# Nanobody variants against a DUF427 domain-containing protein

The target was a DUF427 domain-containing protein.

Target sequence: MKEFEAMTDRPIKRPGPDHPITIEPNPARILVTVAGRVVADTRAALTLREASYPPVQYIPRKDVDMSLLERTDQSTYCPYKGDCAYYSLPLGGDCCVNAVWTYEAPFAPVAAIENHLAFYPDRVEVAEEKAVR

Starting nanobody, numbered sequentially along the chain: QVQLVETGGGLVQPGGSLRLSCTASGFTLSNYYTYWVRQAPGKGLEWLSGIYSKRGTKSYARSVKGRFTISRDNAKNTLYLQMNSLQPDDTAVYFCVKMTNIHPGEDFEEYWGQGTQVTVSS

Structure prediction before any mutation:
């Protein structure tokens, strides 16, 4: 039944000069808080830079207090990064519904962000402190 | 229709200052992430500074932190970039951008102004 597979075509695009993606270690401390509670605290974040977009801090899942997060059924698709899943932070109320995203199976060019979470900085407090020497 | 119009560019000597303005129409500026990007001659696009929607949280690229200040006037629906201590390396076309989401996906949209030229030369 190959006809049904052709009807679900989703584009896959590779980063290049017209749409660059870079991922670099960020040695700074990244601290995420909601309602006075620490949700994430890491010195191992990855900074993803994509095209002209604002940089995004991808935080290792192991540095996130996952007990404060609830996975939702929201999903989106990025042709460069793959399927995106979402979490809410119930502690933050309505503004924190789907306030966390992750790529559980990222495409090969961005494989480094696997097992990392990113937070909307206008919905939670995200602080970056310079790395100590 | 969504429009972004940058003004305030021009020729300035090294060490000088300029203030760029970006007047938005067709949307309420404070409901979206809005930011400044520049493109120097022969170079790629460089994100400089953005201001997040409701909370108004500001962020800066390390290359401009301490010299540039982003702000907005919600009553005038206008985004600003105050640029101090300008150097020849700051010569570029400066663009104002509206983004529906800081995370690209199926509903992602971005809108660009036409840009304004800043030239830093003695």
């Amino acid at each position: 039944m190959k006809e049904f597979e052709a009807m679900t075509d989703r584009p896959i695009k590779r980063p290049g000069p017209d749409h660059p993606i870079t991922i670099e270690p960020n040695p700074a401390r990244i601290l995420v808080t909601v309602a006075g509670r620490v949700v994430a605290d890491t010195r191992a974040a990855l900074t993803l830079r994509e095209a002209s977009y604002p940089p995004v801090q991808y935080i290792p899942r192991k540095d996130v207090d996952m007990s404060l997060l609830e996975r939702t059924d929201q999903s989106t698709y990025c042709p460069y990064k793959g399927d995106c899943a979402y979490y809410s932070l119930p502690l933050g109320g309505d503004c924190c519904v789907n306030a966390v995203w992750t790529y559980e199976a990222p495409f090969a060019p961005v494989a480094a962000i696997e097992n990392h979470l990113a937070f909307y900085p206008d919905r939670v407090e995200v602080a970056e402190e310079k790395a100590v020497r | 229709q969504v429009q972004l119009v940058e003004t305030g560019g021009g020729l300035v000597q090294p060490g000088g200052s300029l203030r760029l303005s970006c007047t938005a129409s067709g949307f309420t500026l404070s409901n979206y992430y809005t930011y400044w990007v520049r493109q120097a001659p022969g170079k790629g696009l460089e994100w400089l500074s953005g201001i997040y929607s409701k909370r108004g949280t500001k962020s800066y690229a390390r290359s401009v932190k301490g010299r540039f200040t982003i702000s907005r006037d919600n009553a005038k629906n206008t985004l600003y970039l105050q640029m101090n201590s300008l150097q020849p390396d700051d010569t570029a076309v400066y663009f104002c951008v509206k983004m529906t989401n800081i995370h690209p996906g199926e509903d992602f949209e971005e809108y660009w102004g036409q840009g304004t030229q800043v030239t830093v030369s003695s």

None of these binders was made or assayed; all structures and binding effects are computed predictions.

## CDR3 and its contribution alongside CDR2

The first design changed Y to M at position 52, in CDR2, and H to M at position 103, in CDR3. As long as it carried both mutations, the binder was predicted to fall far behind its parent, the starting sequence. Binder Y52 had rested against target P121 and D122, while binder H103 had contacted target C84, Y86 and W101 and hydrogen-bonded to target Y86 and Y103. The mutant could not be placed reliably on the target, and neither mutation could be blamed individually.

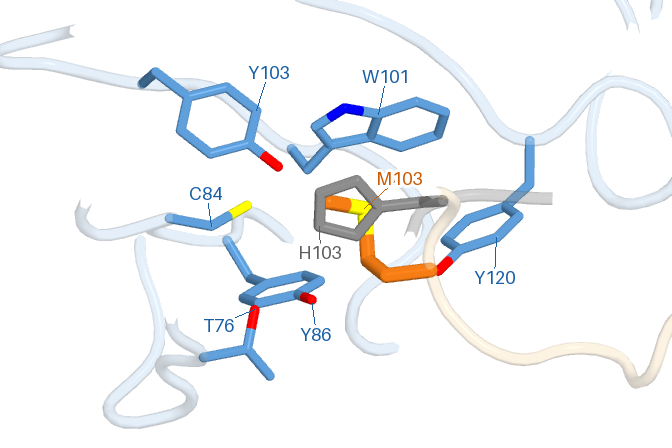
H to M at position 103, with the old side chain gray, the new one orange, and target T76, C84, Y86, W101, Y103 and Y120 blue. In every panel, a dashed line is a polar contact in that particular model; the description keeps to bonds found in a majority of the models.

With the parent sequence as the baseline, N to D at position 101, in CDR3, raised predicted affinity. The aspartate kept the asparagine's hydrogen bond to target Y120 and also packed against that residue, while binder Y35 gained hydrogen bonds to target S52. A carboxylate may accept a hydrogen bond from a tyrosine hydroxyl more strongly than an amide of similar size does. This design became the parent sequence.

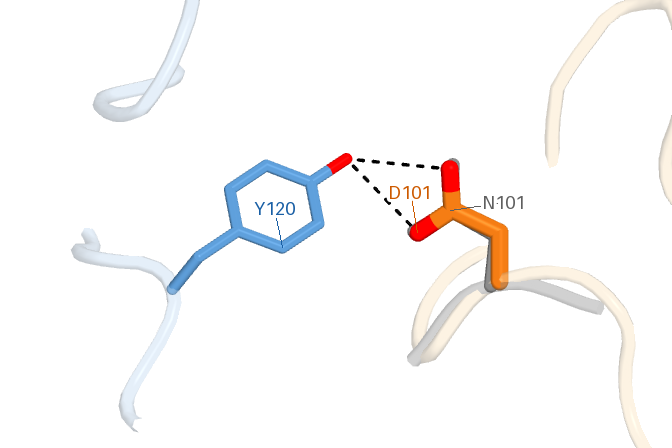
N to D at position 101, beside target Y120.

The computed effect of H to F at position 103 was a decrease in binding. The histidine had hydrogen-bonded to target Y86 and Y120 and leaned on target W101, whereas phenylalanine bonded only to Y120, through its own backbone. Binder D101 also lost its hold on target Y120. An aromatic ring alone seemed insufficient, perhaps because the target's tyrosines favor histidine's polar nitrogens.

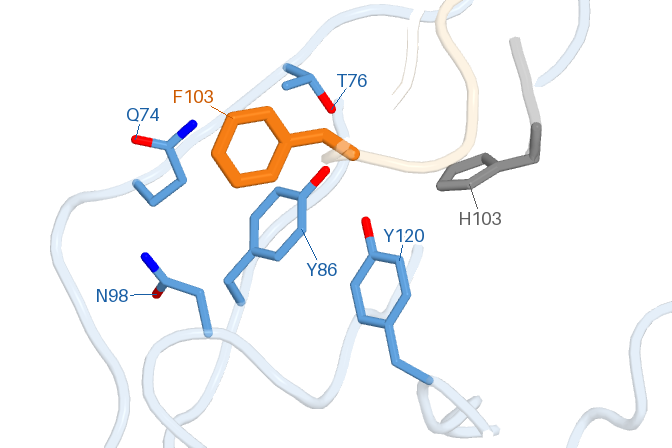
H to F at position 103, with the old binder superposed on the new pose near target T76, Y86 and Y120.

Swapping D to S at position 101 left a much weaker binder in the prediction. Serine only grazed target Y120, where aspartate had provided both a hydrogen bond and packing. It was probably too short to do the same work, and it lacked the charge. New packing between binder H103 and target Y120 did not compensate, and the aspartate was retained.

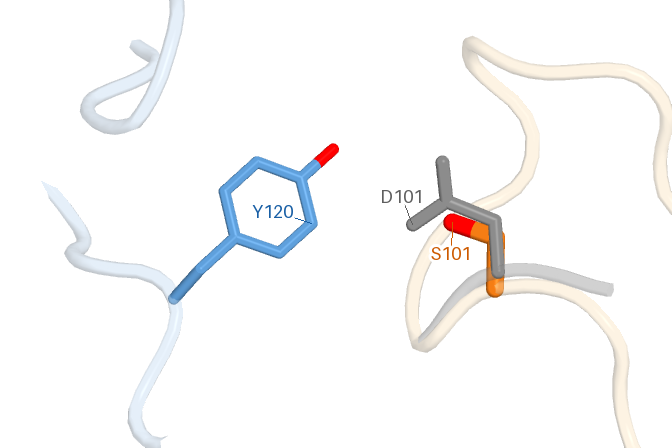
D to S at position 101, beside target Y120.

## CDR1 and the middle of CDR3

Together, S to D at position 30 and G to D at position 105 were predicted to render the binder more potent than the parent sequence. Position 30, in CDR1, had no lasting target contact with either residue. In CDR3, binder G105 had only brushed target T76 and Y77, whereas D105 packed against T76. The added side chain offered a plausible explanation, but neither mutation was examined alone. Both were carried forward.

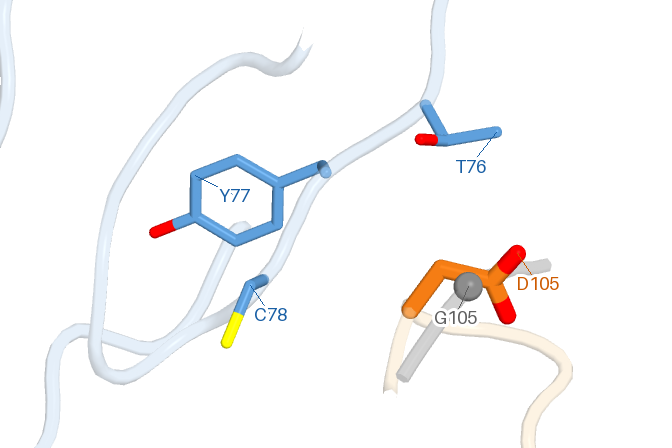
G to D at position 105, near target T76, Y77 and C78.

Changing E to N at position 106, in CDR3, yielded a binder expected to grip the target less firmly than the new parent sequence. The main-chain hydrogen bond with target Y77 survived, but packing against that tyrosine disappeared, and binder Y35 lost contacts with target S52. The longer glutamate side chain may have offered Y77 a surface that asparagine could not.

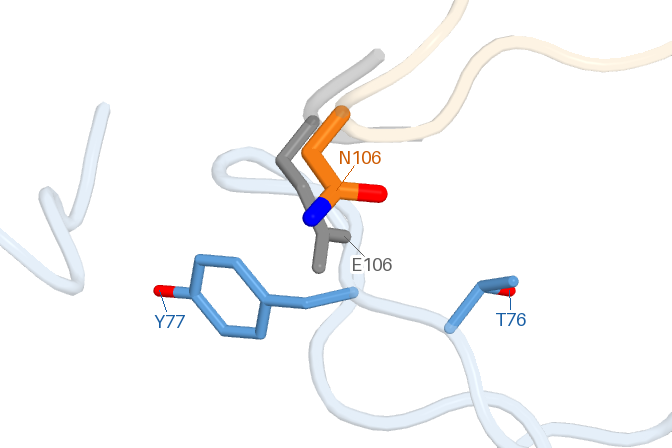
E to N at position 106, near target T76 and Y77.

When D to S at position 101 was included in this newer background, the binder was predicted to underperform the parent sequence by a wide margin. Serine again gave up the hydrogen bond and packing with target Y120, and binder Y35 again loosened from target S52. Gains nearby, including a hydrogen bond from binder D105 to target Y103, did not make up the difference.

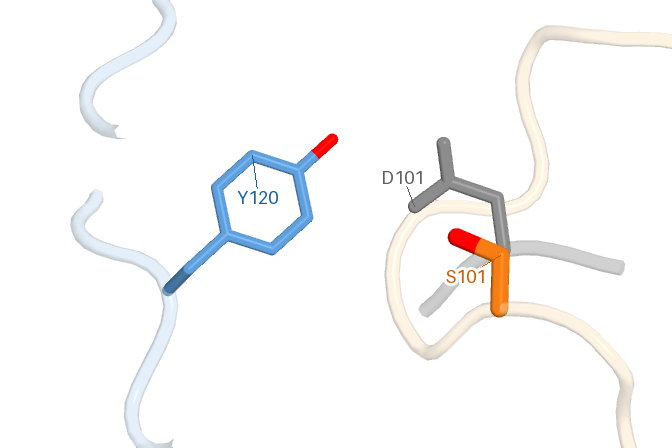
D to S at position 101, shown with target Y120.

## CDR2, alone and with CDR3

Relative to the parent sequence, Y to L at position 52 sharply lowered modelled affinity. The tyrosine had spanned target P54, P121 and D122, but leucine reached only P121. Aromatic rings commonly stack well against prolines, so the position probably needed a broad, flat side chain more than a merely hydrophobic one.

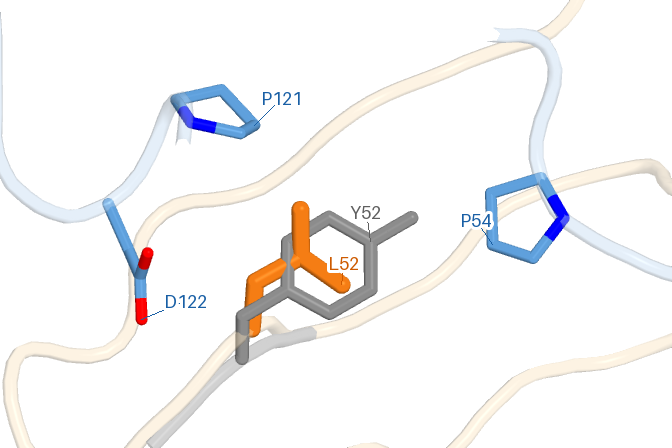
Y to L at position 52, near target P54, P121 and D122.

For R to T at position 55, in CDR2, combined with E to D at position 110, in CDR3, the predicted change in binding was a large decrease. Binder R55 had hydrogen-bonded to the backbone of target D122, a residue that threonine scarcely reached. Binder E110 had lightly touched target S52 and Y53, and D110 skimmed only Y53. Elsewhere, binder D101 and I102 lost packing against target Y120 and W101, respectively. Losing arginine's reach may have mattered, although the two mutations were not separated.

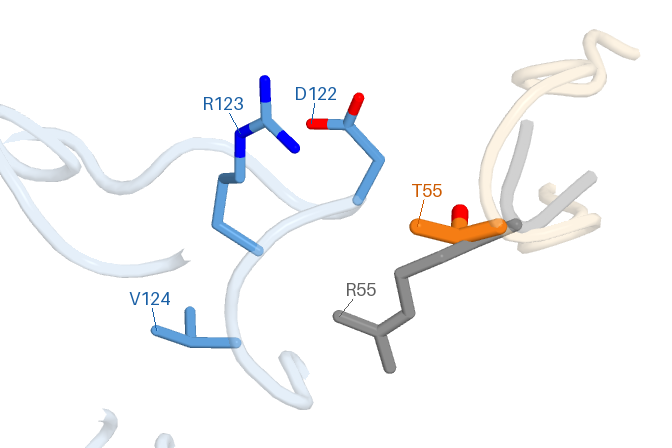
R to T at position 55, near target D122, R123 and V124.

Introducing Y to N at position 52 with R to K at position 55 left a binder predicted to be far weaker. These mutations replaced both the ring lying against target P54, P121 and D122 and the arginine bonded to the D122 backbone. No dependable binding geometry emerged, so the new residues' contacts could not be interpreted.

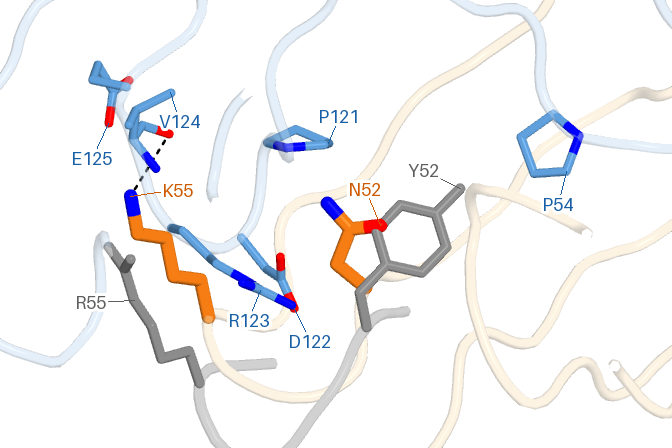
Y to N at position 52 and R to K at position 55, with target P54 and P121 through E125.

Pairing D to N at position 101 with H to Q at position 103 was expected to render the binder much less potent than the parent sequence. Binder N101 had no stable contact to replace those of aspartate with target Y120. Binder Q103 kept a hydrogen bond to Y120 but lost histidine's bonds to target Y86 and Y103 and its packing against target W101. Polarity alone apparently did not preserve this CDR3 network, though each mutation's share remained unresolved.

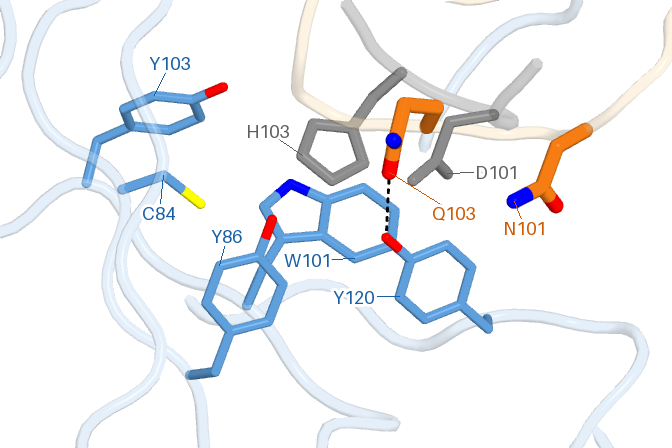
D to N at position 101 and H to Q at position 103, near target Y86, W101, Y103 and Y120.

## Side chains of CDR2 and CDR1

Mutating S to K at position 53, in CDR2, yielded a binder predicted to hold the target more firmly than the parent sequence. Serine's hydrogen bond to target D122 gave way to lysine packing against the same residue. Binder Y52 lost its contact with D122, and binder E110 gained a hydrogen bond to target Y53. A positive charge may suit the neighborhood of the acidic D122, although no salt bridge was modelled. This design became the parent sequence.

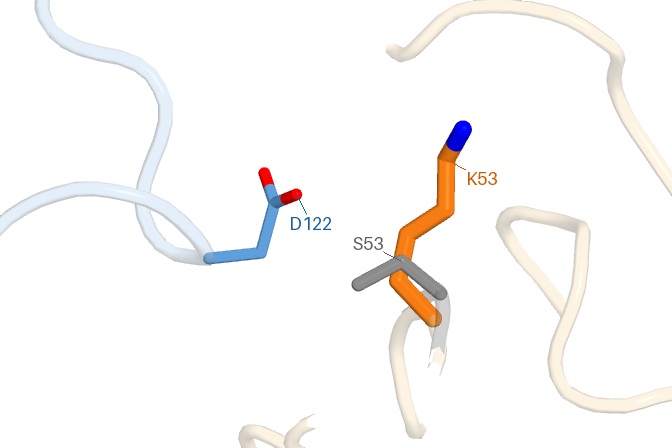
S to K at position 53, beside target D122.

With K to I at position 58 included, the binder tracked the parent sequence closely in predicted affinity. Neither residue at this CDR2 position engaged the target consistently, which probably explained the tolerance for such different chemistry. The mutation was not kept.

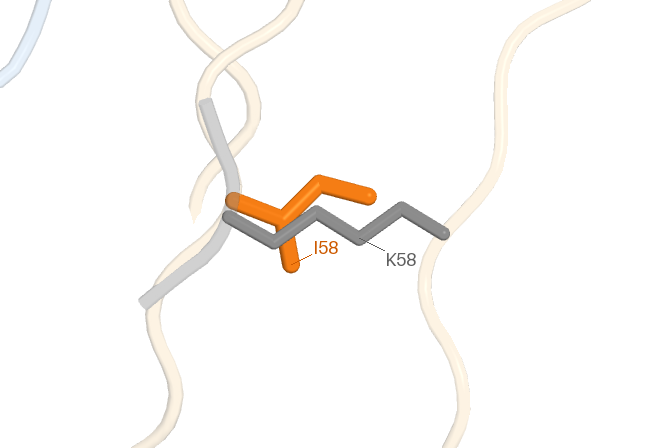
K to I at position 58, with no target residue close enough to be drawn.

Against the same baseline, Y to W at position 35, in CDR1, left computed affinity about level. Tryptophan preserved the hydrogen bond to the backbone of target S52 and the packing against target P54, but traded tyrosine's other S52 contacts for packing against target Y53. Binder E106 gained a salt bridge with target R10, while binder M99 lost contact with target P54. Gains and losses may have cancelled, and the tyrosine stayed.

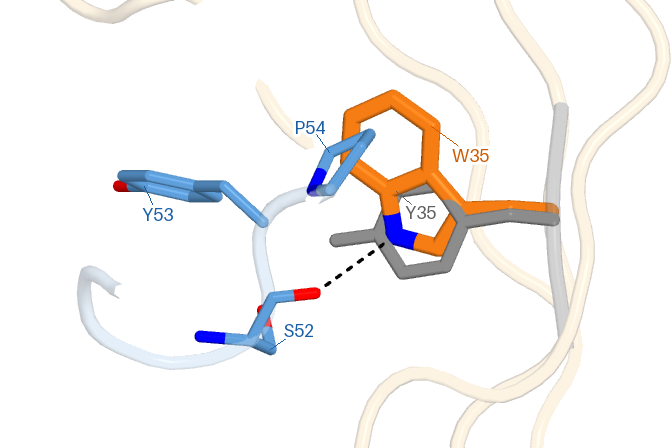
Y to W at position 35, near target S52, Y53 and P54.

The modelled result of Y to L at position 52 together with K to G at position 53 was a steep drop in binding. Leucine contacted target P121 and D122 but missed P54, and glycine had no side chain to replace lysine against D122. Binder Y33 also exchanged its contacts with target Y120 and D122 for one with P54. Leucine alone had been costly in an earlier parent, so the glycine's contribution was uncertain.

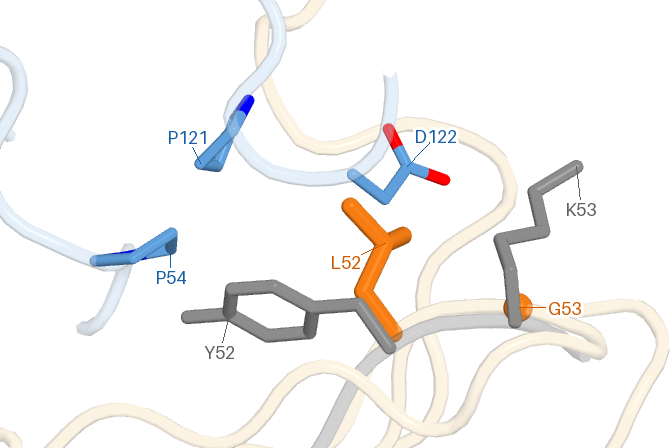
Y to L at position 52 and K to G at position 53, near target P54, P121 and D122.

Swapping Y to N at position 52 alone left a far weaker predicted binder. Asparagine hydrogen-bonded to the backbone of target P121 and touched D122, but gave up tyrosine's packing against target P54 and P121. Binder Y33 again lost target Y120 and D122. As with leucine, the result suggested that a smaller residue could not substitute for a ring bridging both prolines.

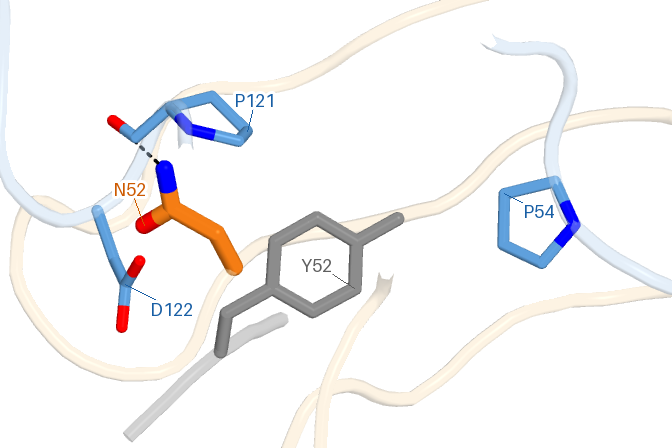
Y to N at position 52, near target P54, P121 and D122.

## The interface as a whole

The best design combined S to D at position 30, S to K at position 53, N to D at position 101 and G to D at position 105. It was predicted to bind far better than the starting nanobody, and its interface was modelled with confidence.

Final sequence: QVQLVETGGGLVQPGGSLRLSCTASGFTLDNYYTYWVRQAPGKGLEWLSGIYKKRGTKSYARSVKGRFTISRDNAKNTLYLQMNSLQPDDTAVYFCVKMTDIHPDEDFEEYWGQGTQVTVSS

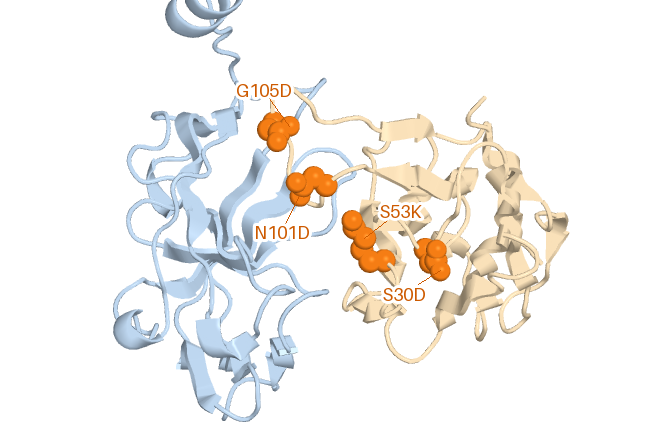
The final complex, with the target pale blue, the binder pale orange and side chains that differ from the start as orange spheres.

In CDR3, the predictions favored hydrogen-bonding side chains matched to the target's tyrosines: aspartate at binder position 101 for target Y120, and histidine at 103 for target Y86, Y103 and Y120. Glutamate was preferred to asparagine at 106, against target Y77. Aspartates at 30 and 105 were favored as a pair, with only the latter contacting the target.

In CDR2, the predictions favored tyrosine at 52 across target P54 and P121, lysine at 53 beside target D122 and, on evidence from paired mutations only, arginine at 55. Position 58 tolerated isoleucine, and position 35 in CDR1 accepted either tyrosine or tryptophan. Binder L45, W47, M99, F108 and W112 formed a hydrophobic surface against target S52 through P55, but were never varied.

The predictions argued most clearly against smaller, nonaromatic residues at binder position 52 and serine at 101. They also disfavored replacing binder H103, even with another aromatic ring.